The target was thioredoxin from Anaplasma.

Target sequence: MAHVTEIGDSDFADKVERKSGIVVVDFWAPWCGPCVAFAPQLDKIAERYSGKIDVYKLNVQDHQETPIKFGVSAVPTLIVFKNGVESARIVGVNLQQLLSAIDGAIGSQN

Starting nanobody (VHH), numbered sequentially along the chain: QVQLVESGGGLVQAGDSLRLACAASGITSSIYSMGWFRQAPGKEREYIARIDWGDGSTYYADSVKGRYTISRDNAKNTAYLQMNSLKPEDTANYYCAALTITRTATVVRYKKYWGQGTQVTVSS

A model of the two together, with the target as the first chain:
């Protein structure tokens, strides 16, 4: 099973904001039960969409600047970026809403 | 809302000990953890210690392991940082932080609160 790569404040711009294409970022924390429980589903999503999207996670306990910049104050928060710009935001665990957002972003690339 | 007041900073000599305190007030029932950061001139802020409010689990940065001890008094809503064997490189402004959380089945909402900082200067 593929593991989602950790990113932080220092590489967020390069990996997400200056990246063309679709990037999903999972803002999470170790003390967040729903985050930990959701991690295997996110691994499956990263595998299912391999080659179509990039998936990263960012630990809000360890990285302060990025959550503030994007107004993240709840975990999990998953943000779908399209060409470096926020396209959708899912607050809390909602698999169907996340999949719809990803599929929508892929479909609107044209 | 949570307010944090640090105390215990000052000027000491290398090898000395110092104890910082951080007293929390306001709506403190939601505190999940308290911790300490430090920032030396021209350096990035460093996360140095944390204590979880429920079970007392601790974290320490490698730079202070073995020399610093974080503890808590939940009745007083106060965290303490015992700093032993101080070195000139420990000179910094020390900031207390508190993390508050609110849980639901699908999401955890959180907020971090900061103290004003207390200066620790270690001369050799």
């Amino acid at each position: 099973m593929a593991h989602v790569t950790e990113i932080g404040d220092s590489d967020f711009a390069d990996k997400v904001e200056r990246k063309s294409g679709i990037v999903v970022v999972d803002f999470w924390a170790p003390w967040c039960g729903p985050c930990v429980a959701f991690a295997p589903q996110l691994d499956k999503i990263a595998e299912r969409y391999s080659g179509k999207i990039d998936v990263y996670k960012l630990n809000v306990q360890d990285h302060q600047e990025t959550p503030i910049k994007f107004g993240v104050s709840a975990v999990p928060t998953l943000i779908v970026f399209k060409n470096g710009v926020e396209s959708a935001r899912i607050v809390g665990v909602n698999l169907q809403q996340l999949l719809s957002a990803i599929d929508g972003a892929i479909g609107s690339q044209n | 809302q949570v307010q944090l007041v640090e105390s215990g900073g000052g000027l000491v000599q290398a090898g000395d000990s110092l104890r910082l305190a951080c007293a929390a007030s306001g709506i403190t029932s939601s505190i999940y953890s308290m911790g300490w950061f430090r920032q030396a001139p021209g350096k990035e802020r460093e996360y140095i210690a944390r204590i979880d409010w429920g079970d007392g689990s601790t974290y320490y940065a490698d730079s202070v392991k073995g020399r610093y001890t974080i503890s808590r008094d939940n009745a007083k809503n106060t965290a303490y940082l015992q700093m032993n064997s101080l070195k000139p490189e420990d000179t910094a402004n020390y900031y207390c932080a508190a993390l508050t959380i609110t849980r639901t089945a699908t999401v955890v909402r959180y907020k971090k609160y900061w103290g004003q900082g207390t200066q620790v200067t270690v001369s050799s």

All structures here were predicted, and every statement about binding rests on computed assessments of their interfaces, with nothing measured.

The first mutant combined p.Arg50Leu in CDR2 with p.Leu99Gly in CDR3. Compared with the template (the best design so far, here the starting nanobody), it showed a large loss of predicted affinity. Binder Arg50 had only grazed target Gln61, while binder Leu99 had packed on target Trp31. The mutant could not be placed on the target with confidence. Stripping a side chain from beside the indole may have been costly, but the two substitutions could not be told apart.

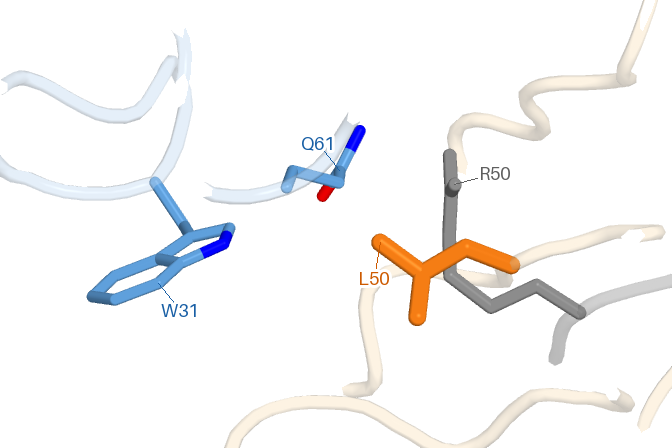
Close-up of p.Arg50Leu with target Trp31 and Gln61, showing the old side chain in gray, the new one in orange and target residues in blue. Only one of the repeated predictions is pictured each time, with dashes for its possible hydrogen bonds; the text follows the consensus of the predictions, so the two can differ.

The CDR3 pair p.Val108Ile and p.Tyr110Arg seemed to hurt modelled binding badly. Binder Val108 had packed on target Trp31 and Cys32, and binder Tyr110 had lain against target Trp31, Val60 and Ser73 to Val75. Both had also made backbone hydrogen bonds to the target. No reliable pose emerged for the mutant. A charged, flexible arginine plausibly suited that largely nonpolar site poorly, though it was not tested alone.

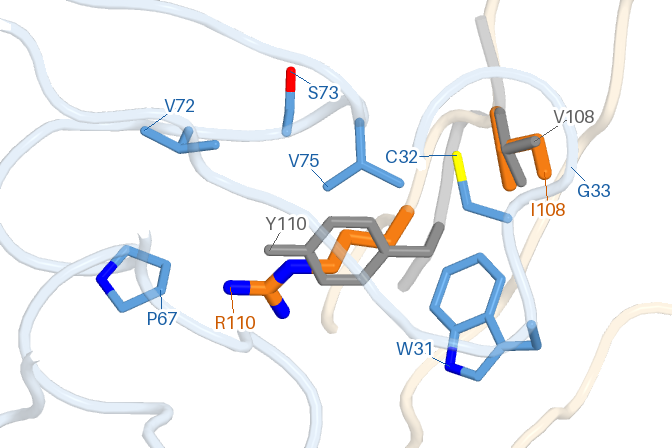
Close-up of p.Tyr110Arg and p.Val108Ile with target Trp31, Cys32, Val72, Ser73 and Val75.

Introduced together, p.Arg109Lys and p.Tyr110Phe tightened predicted binding, and this mutant became the template. Binder Phe110 gave up the tyrosine's hydrogen bond to the backbone of target Val72 and packed on that residue instead, keeping the other contacts. Binder Lys109 only brushed target Ser73 and Ala74, whereas the arginine had packed on Ala74. Nearby, binder Val107 gained packing on target Val75 and Val91. The site may have preferred a wholly nonpolar ring, but credit belonged to the pair.

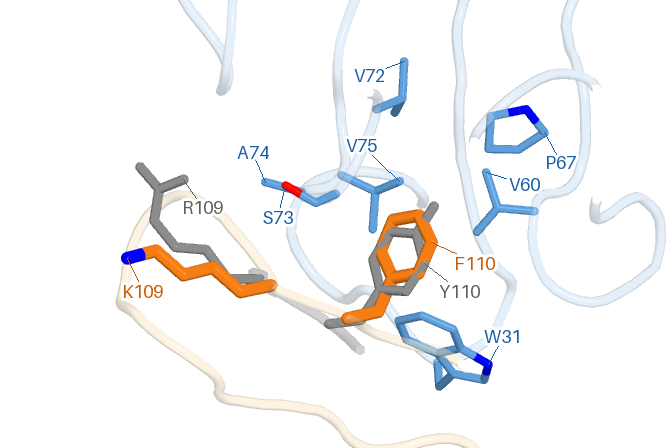
Close-up of p.Tyr110Phe and p.Arg109Lys with target Trp31, Val60 and Val72 to Val75.

For the mutant carrying p.Val107Ser and p.Lys112Tyr, both in CDR3, predicted affinity was about level, so the template stayed. Binder Val107 had packed on target Ala74, Val75 and Val91, and the smaller, polar serine merely skimmed that area. Binder Tyr112 kept the lysine's hydrogen bond to the target Gln61 backbone and its packing on helical Gln64, and added a hydrogen bond to Gln64. A loss and a gain may have cancelled, or neither may have mattered much.

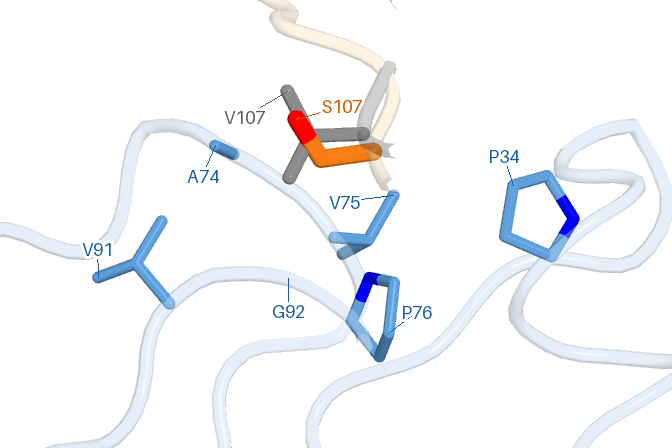
Close-up of p.Val107Ser with target Pro34, Ala74, Val75, Pro76, Val91 and Gly92.

Relative to the template, a binder with p.Tyr32Phe, p.Arg50Leu and p.Val108Pro suffered a steep drop in computed affinity. In the template, CDR1 Tyr32 had packed on target Trp31, and Arg50 on target Gln61. The mutant had no trustworthy pose. Proline lacks an amide hydrogen and restricts the backbone, so it could have disrupted the pairing of binder position 108 with target Val75. Either of the other substitutions could also have contributed.

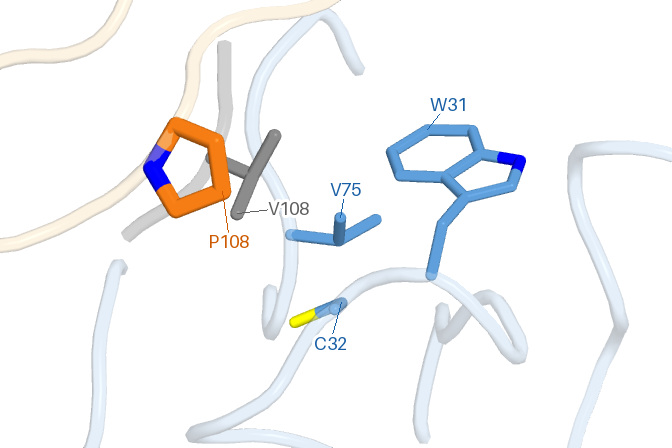
Close-up of p.Val108Pro, laid onto the earlier design's pose, with target Trp31, Cys32 and Val75.

On its own, p.Tyr32Asp appeared to harm predicted binding and was dropped. The binder's tyrosine had rested on target Trp31, but the aspartate made no lasting contact with the target. A short, charged side chain was probably a poor replacement for a ring beside the indole.

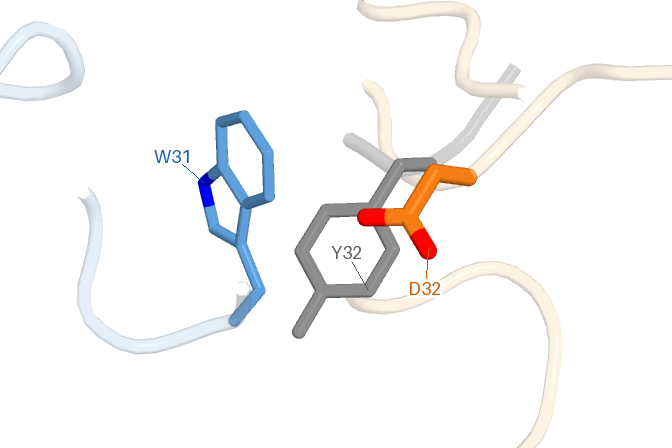
Close-up of p.Tyr32Asp with target Trp31.

Built into the template's CDR3, p.Ile101Val loosened modelled binding and was not kept. Both side chains packed on target Trp31, so the contacts did not explain the difference. Valine, one carbon smaller, may have covered the indole less fully.

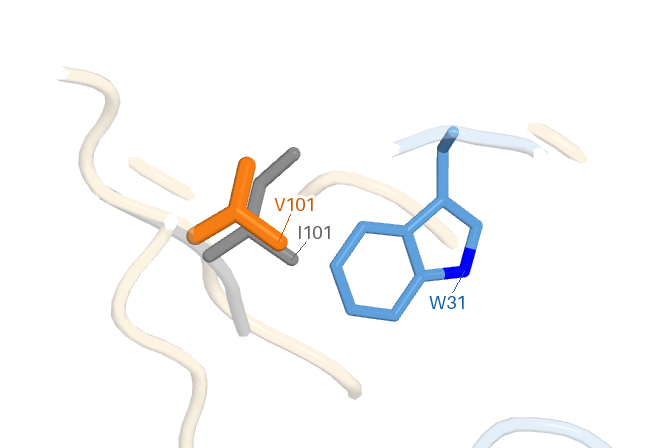
Close-up of p.Ile101Val with target Trp31.

The CDR3 triple mutant p.Thr104Gly, p.Val108Thr and p.Lys112Tyr gave a predicted gain in affinity and became the template. Binder position 104 had no stable contact with the target before or after. Binder Thr108 kept the packing on target Trp31 and the backbone bond to Val75, but lost Cys32. Binder Tyr112 again added a hydrogen bond to target Gln64, and binder Arg50 formed a salt bridge with target Asp62. These polar contacts may have driven the gain, although no substitution was isolated.

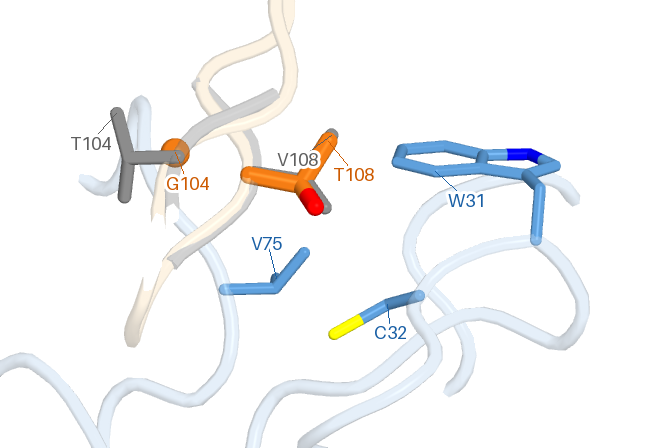
Close-up of p.Val108Thr and p.Thr104Gly with target Trp31, Cys32 and Val75.

Against this new template, the binder carrying p.Val107Ser and p.Phe110Leu lost predicted affinity. Binder Ser107 made only glancing contacts where valine had packed on target Val91, in a strand. Binder Leu110 held on to target Trp31, Ser73 and Val75 but no longer packed on Val60, Val72 or Ala74. Elsewhere, binder Leu99 lost target Trp31, and new framework contacts with the target's helix evidently did not compensate. The mutant was discarded.

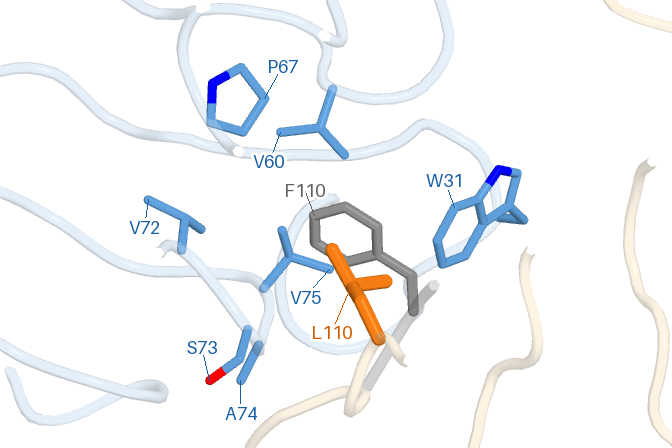
Close-up of p.Phe110Leu with target Trp31, Val60 and Val72 to Val75.

Together, p.Tyr32Asp, p.Thr108Arg and p.Phe110Tyr looked detrimental to computed binding, and the template stood. Binder Asp32 again failed to engage target Trp31. Binder Arg108 reached target Cys32 and Pro34 as well as Trp31, while binder Tyr110 lacked the phenylalanine's packing on target Val72. Binder Arg50 also lost target Gln61 and Asp62. Since p.Tyr32Asp had been unfavorable alone, the other two substitutions were hard to judge.

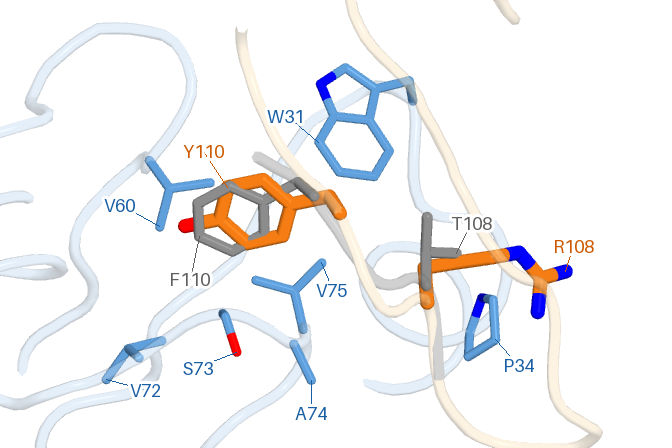
Close-up of p.Phe110Tyr and p.Thr108Arg with target Trp31, Pro34, Val60 and Val72 to Val75.

Made alone, p.Phe110Leu weakened predicted binding and was rejected. As in the mutant that also carried p.Val107Ser, the binder's leucine lost target Val60, Val72 and Ala74, binder Leu99 left target Trp31, and binder Tyr112 lost its bond to the target Gln61 backbone. The serine was therefore not needed for those losses. Being hydrophobic was apparently not enough at position 110, where a broad, flat ring could span the target's loops.

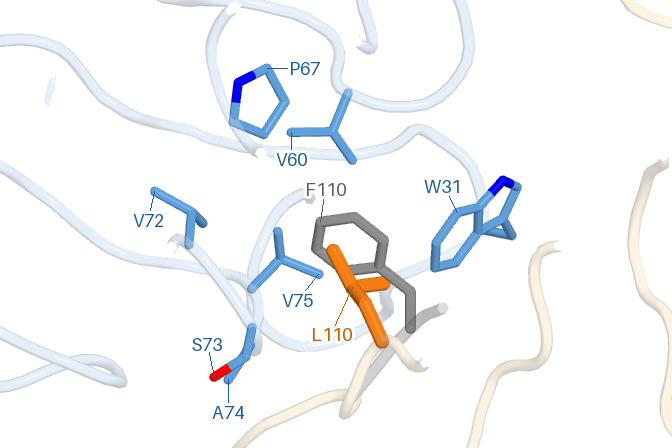
Close-up of p.Phe110Leu with target Trp31, Val60, Pro67 and Val72 to Val75.

With p.Lys109His, predicted affinity was essentially unchanged, and the template was retained. The binder's lysine had lightly touched target Ser73 and Ala74, and the histidine packed on Ala74. This small extra contact brought no evident benefit.

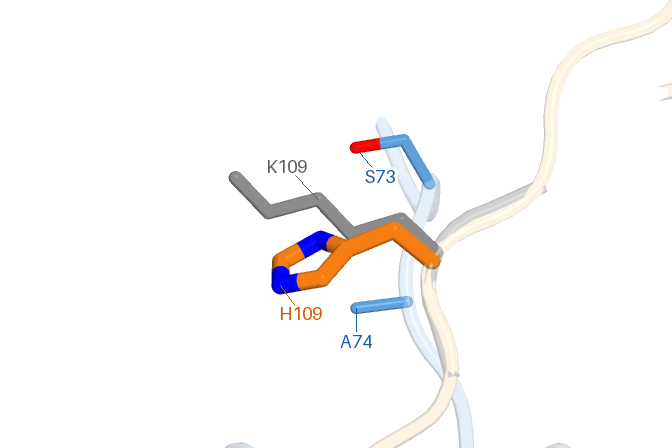
Close-up of p.Lys109His with target Ser73 and Ala74.

Next to the template, the binder with p.Lys109Phe showed no real change in modelled affinity and was not adopted. Binder Phe109 packed on target Ala74, binder Val107 traded target Val91 for Ala74 and Val75, and framework Arg45 formed a salt bridge with target Glu65. Lysine, histidine and phenylalanine fared alike, suggesting that the side chain at 109 contributed little.

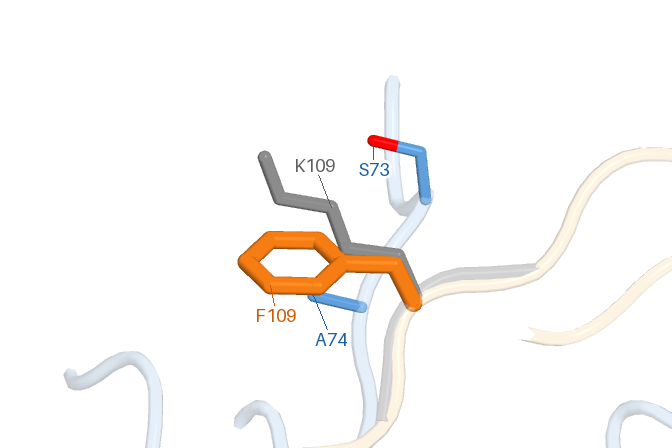
Close-up of p.Lys109Phe with target Ser73 and Ala74.

The pair p.Val107Arg and p.Thr108Trp seemed to impair predicted binding and was set aside. Binder Arg107 brushed several target residues but lost the valine's firm packing on Val91. Binder Trp108 added target Cys32 and Pro34, while binder Arg103 lost its hydrogen bond to the target Trp31 backbone. The two bulky residues may have displaced this part of CDR3, but their separate effects were unknown.

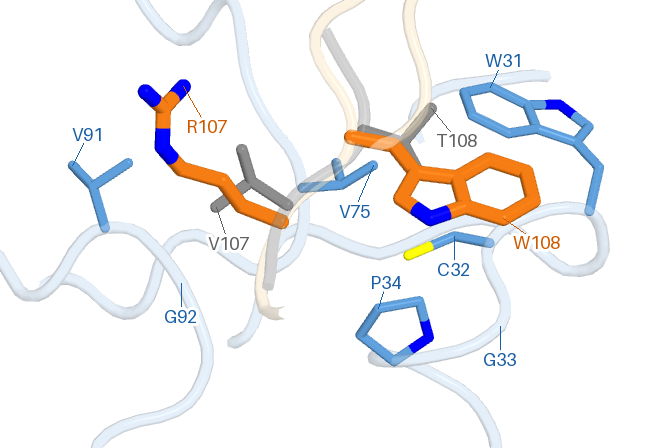
Close-up of p.Thr108Trp and p.Val107Arg with target Trp31 to Pro34, Val75, Val91 and Gly92.

Placed in the template, p.Val107Ile and p.Tyr112Gly weakened computed binding and were not carried forward. Binder Ile107 kept target Val91 and added Ala74. Binder Gly112 lost the tyrosine's hydrogen bonds to target Gln61 and Gln64 along with its packing on Gln64, and framework Phe37 lost target Gln64 too. Removal of the tyrosine was the likelier cause, though it was not isolated.

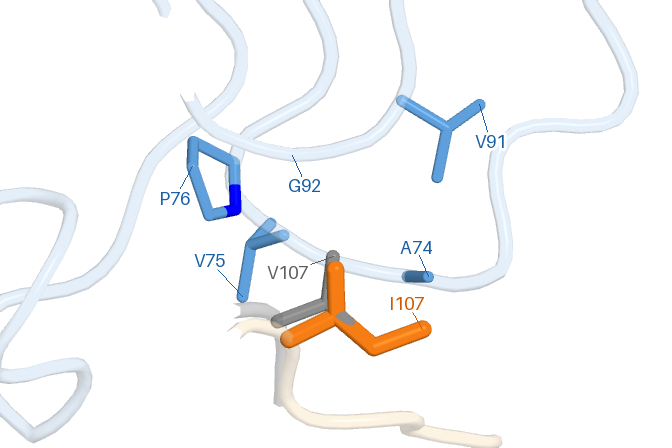
Close-up of p.Val107Ile with target Ala74, Val75, Pro76, Val91 and Gly92.

For p.Thr108Ile, the prediction was a gain in affinity, and the mutant became the template. Binder Ile108 kept target Trp31 and the backbone bond to Val75, and restored packing on Cys32. Binder Val107 gained target Ala74 and Val75, and binder Phe110 gained target Pro67, although binder Tyr112 lost its bond to the target Gln61 backbone. Isoleucine kept threonine's β-branching while replacing the hydroxyl with hydrocarbon, which probably suited this nonpolar spot. The result also pointed to p.Tyr110Arg as the main problem in the earlier mutant that contained Ile108.

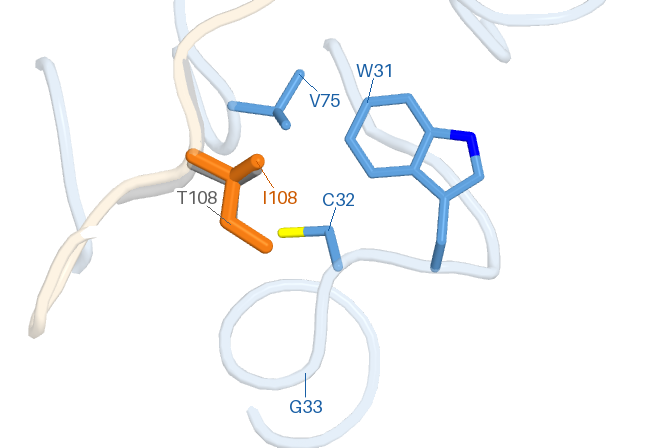
Close-up of p.Thr108Ile with target Trp31, Cys32, Gly33 and Val75.

That mutant was the best design overall, with a confidently modelled interface and much stronger predicted binding than the starting nanobody. It carried p.Thr104Gly, p.Val108Ile, p.Arg109Lys, p.Tyr110Phe and p.Lys112Tyr.

Final sequence: QVQLVESGGGLVQAGDSLRLACAASGITSSIYSMGWFRQAPGKEREYIARIDWGDGSTYYADSVKGRYTISRDNAKNTAYLQMNSLKPEDTANYYCAALTITRGATVIKFKYYWGQGTQVTVSS

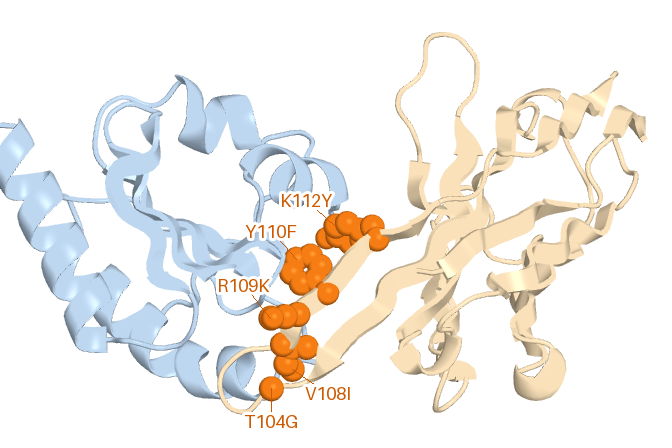
The whole final complex, with the target in pale blue, the binder in pale orange and side chains that differ from the start as orange spheres.

The predictions favored a binder that surrounded target Trp31 with aromatic and aliphatic side chains, supplied by Tyr32, Leu99, Ile101, Ile108 and Phe110, while binder Arg103 bonded to its backbone. Binder positions 108 and 110 also paired with the backbone of target Val75 and Ser73. Isoleucine was preferred to threonine at 108, and the best designs had phenylalanine at 110, where its ring reached target Val60 and Val72 to Val75. On the more polar side of the site, binder Arg50 paired with target Asp62, and binder Tyr112 bonded to the target Val60 backbone and packed on Gln64 and Ile68, assisted by framework Trp114. Binder Val107 offered a small nonpolar contact with target Val91, and position 109 was tolerant.

The models disfavored aspartate at binder position 32, valine at 101 and leucine at 110, each tested alone. Leucine at 50, glycine at 99 or 112, arginine at 107 or 110, and proline, arginine or tryptophan at 108 appeared only in combinations with weaker predicted binding, so the case for avoiding them was less certain.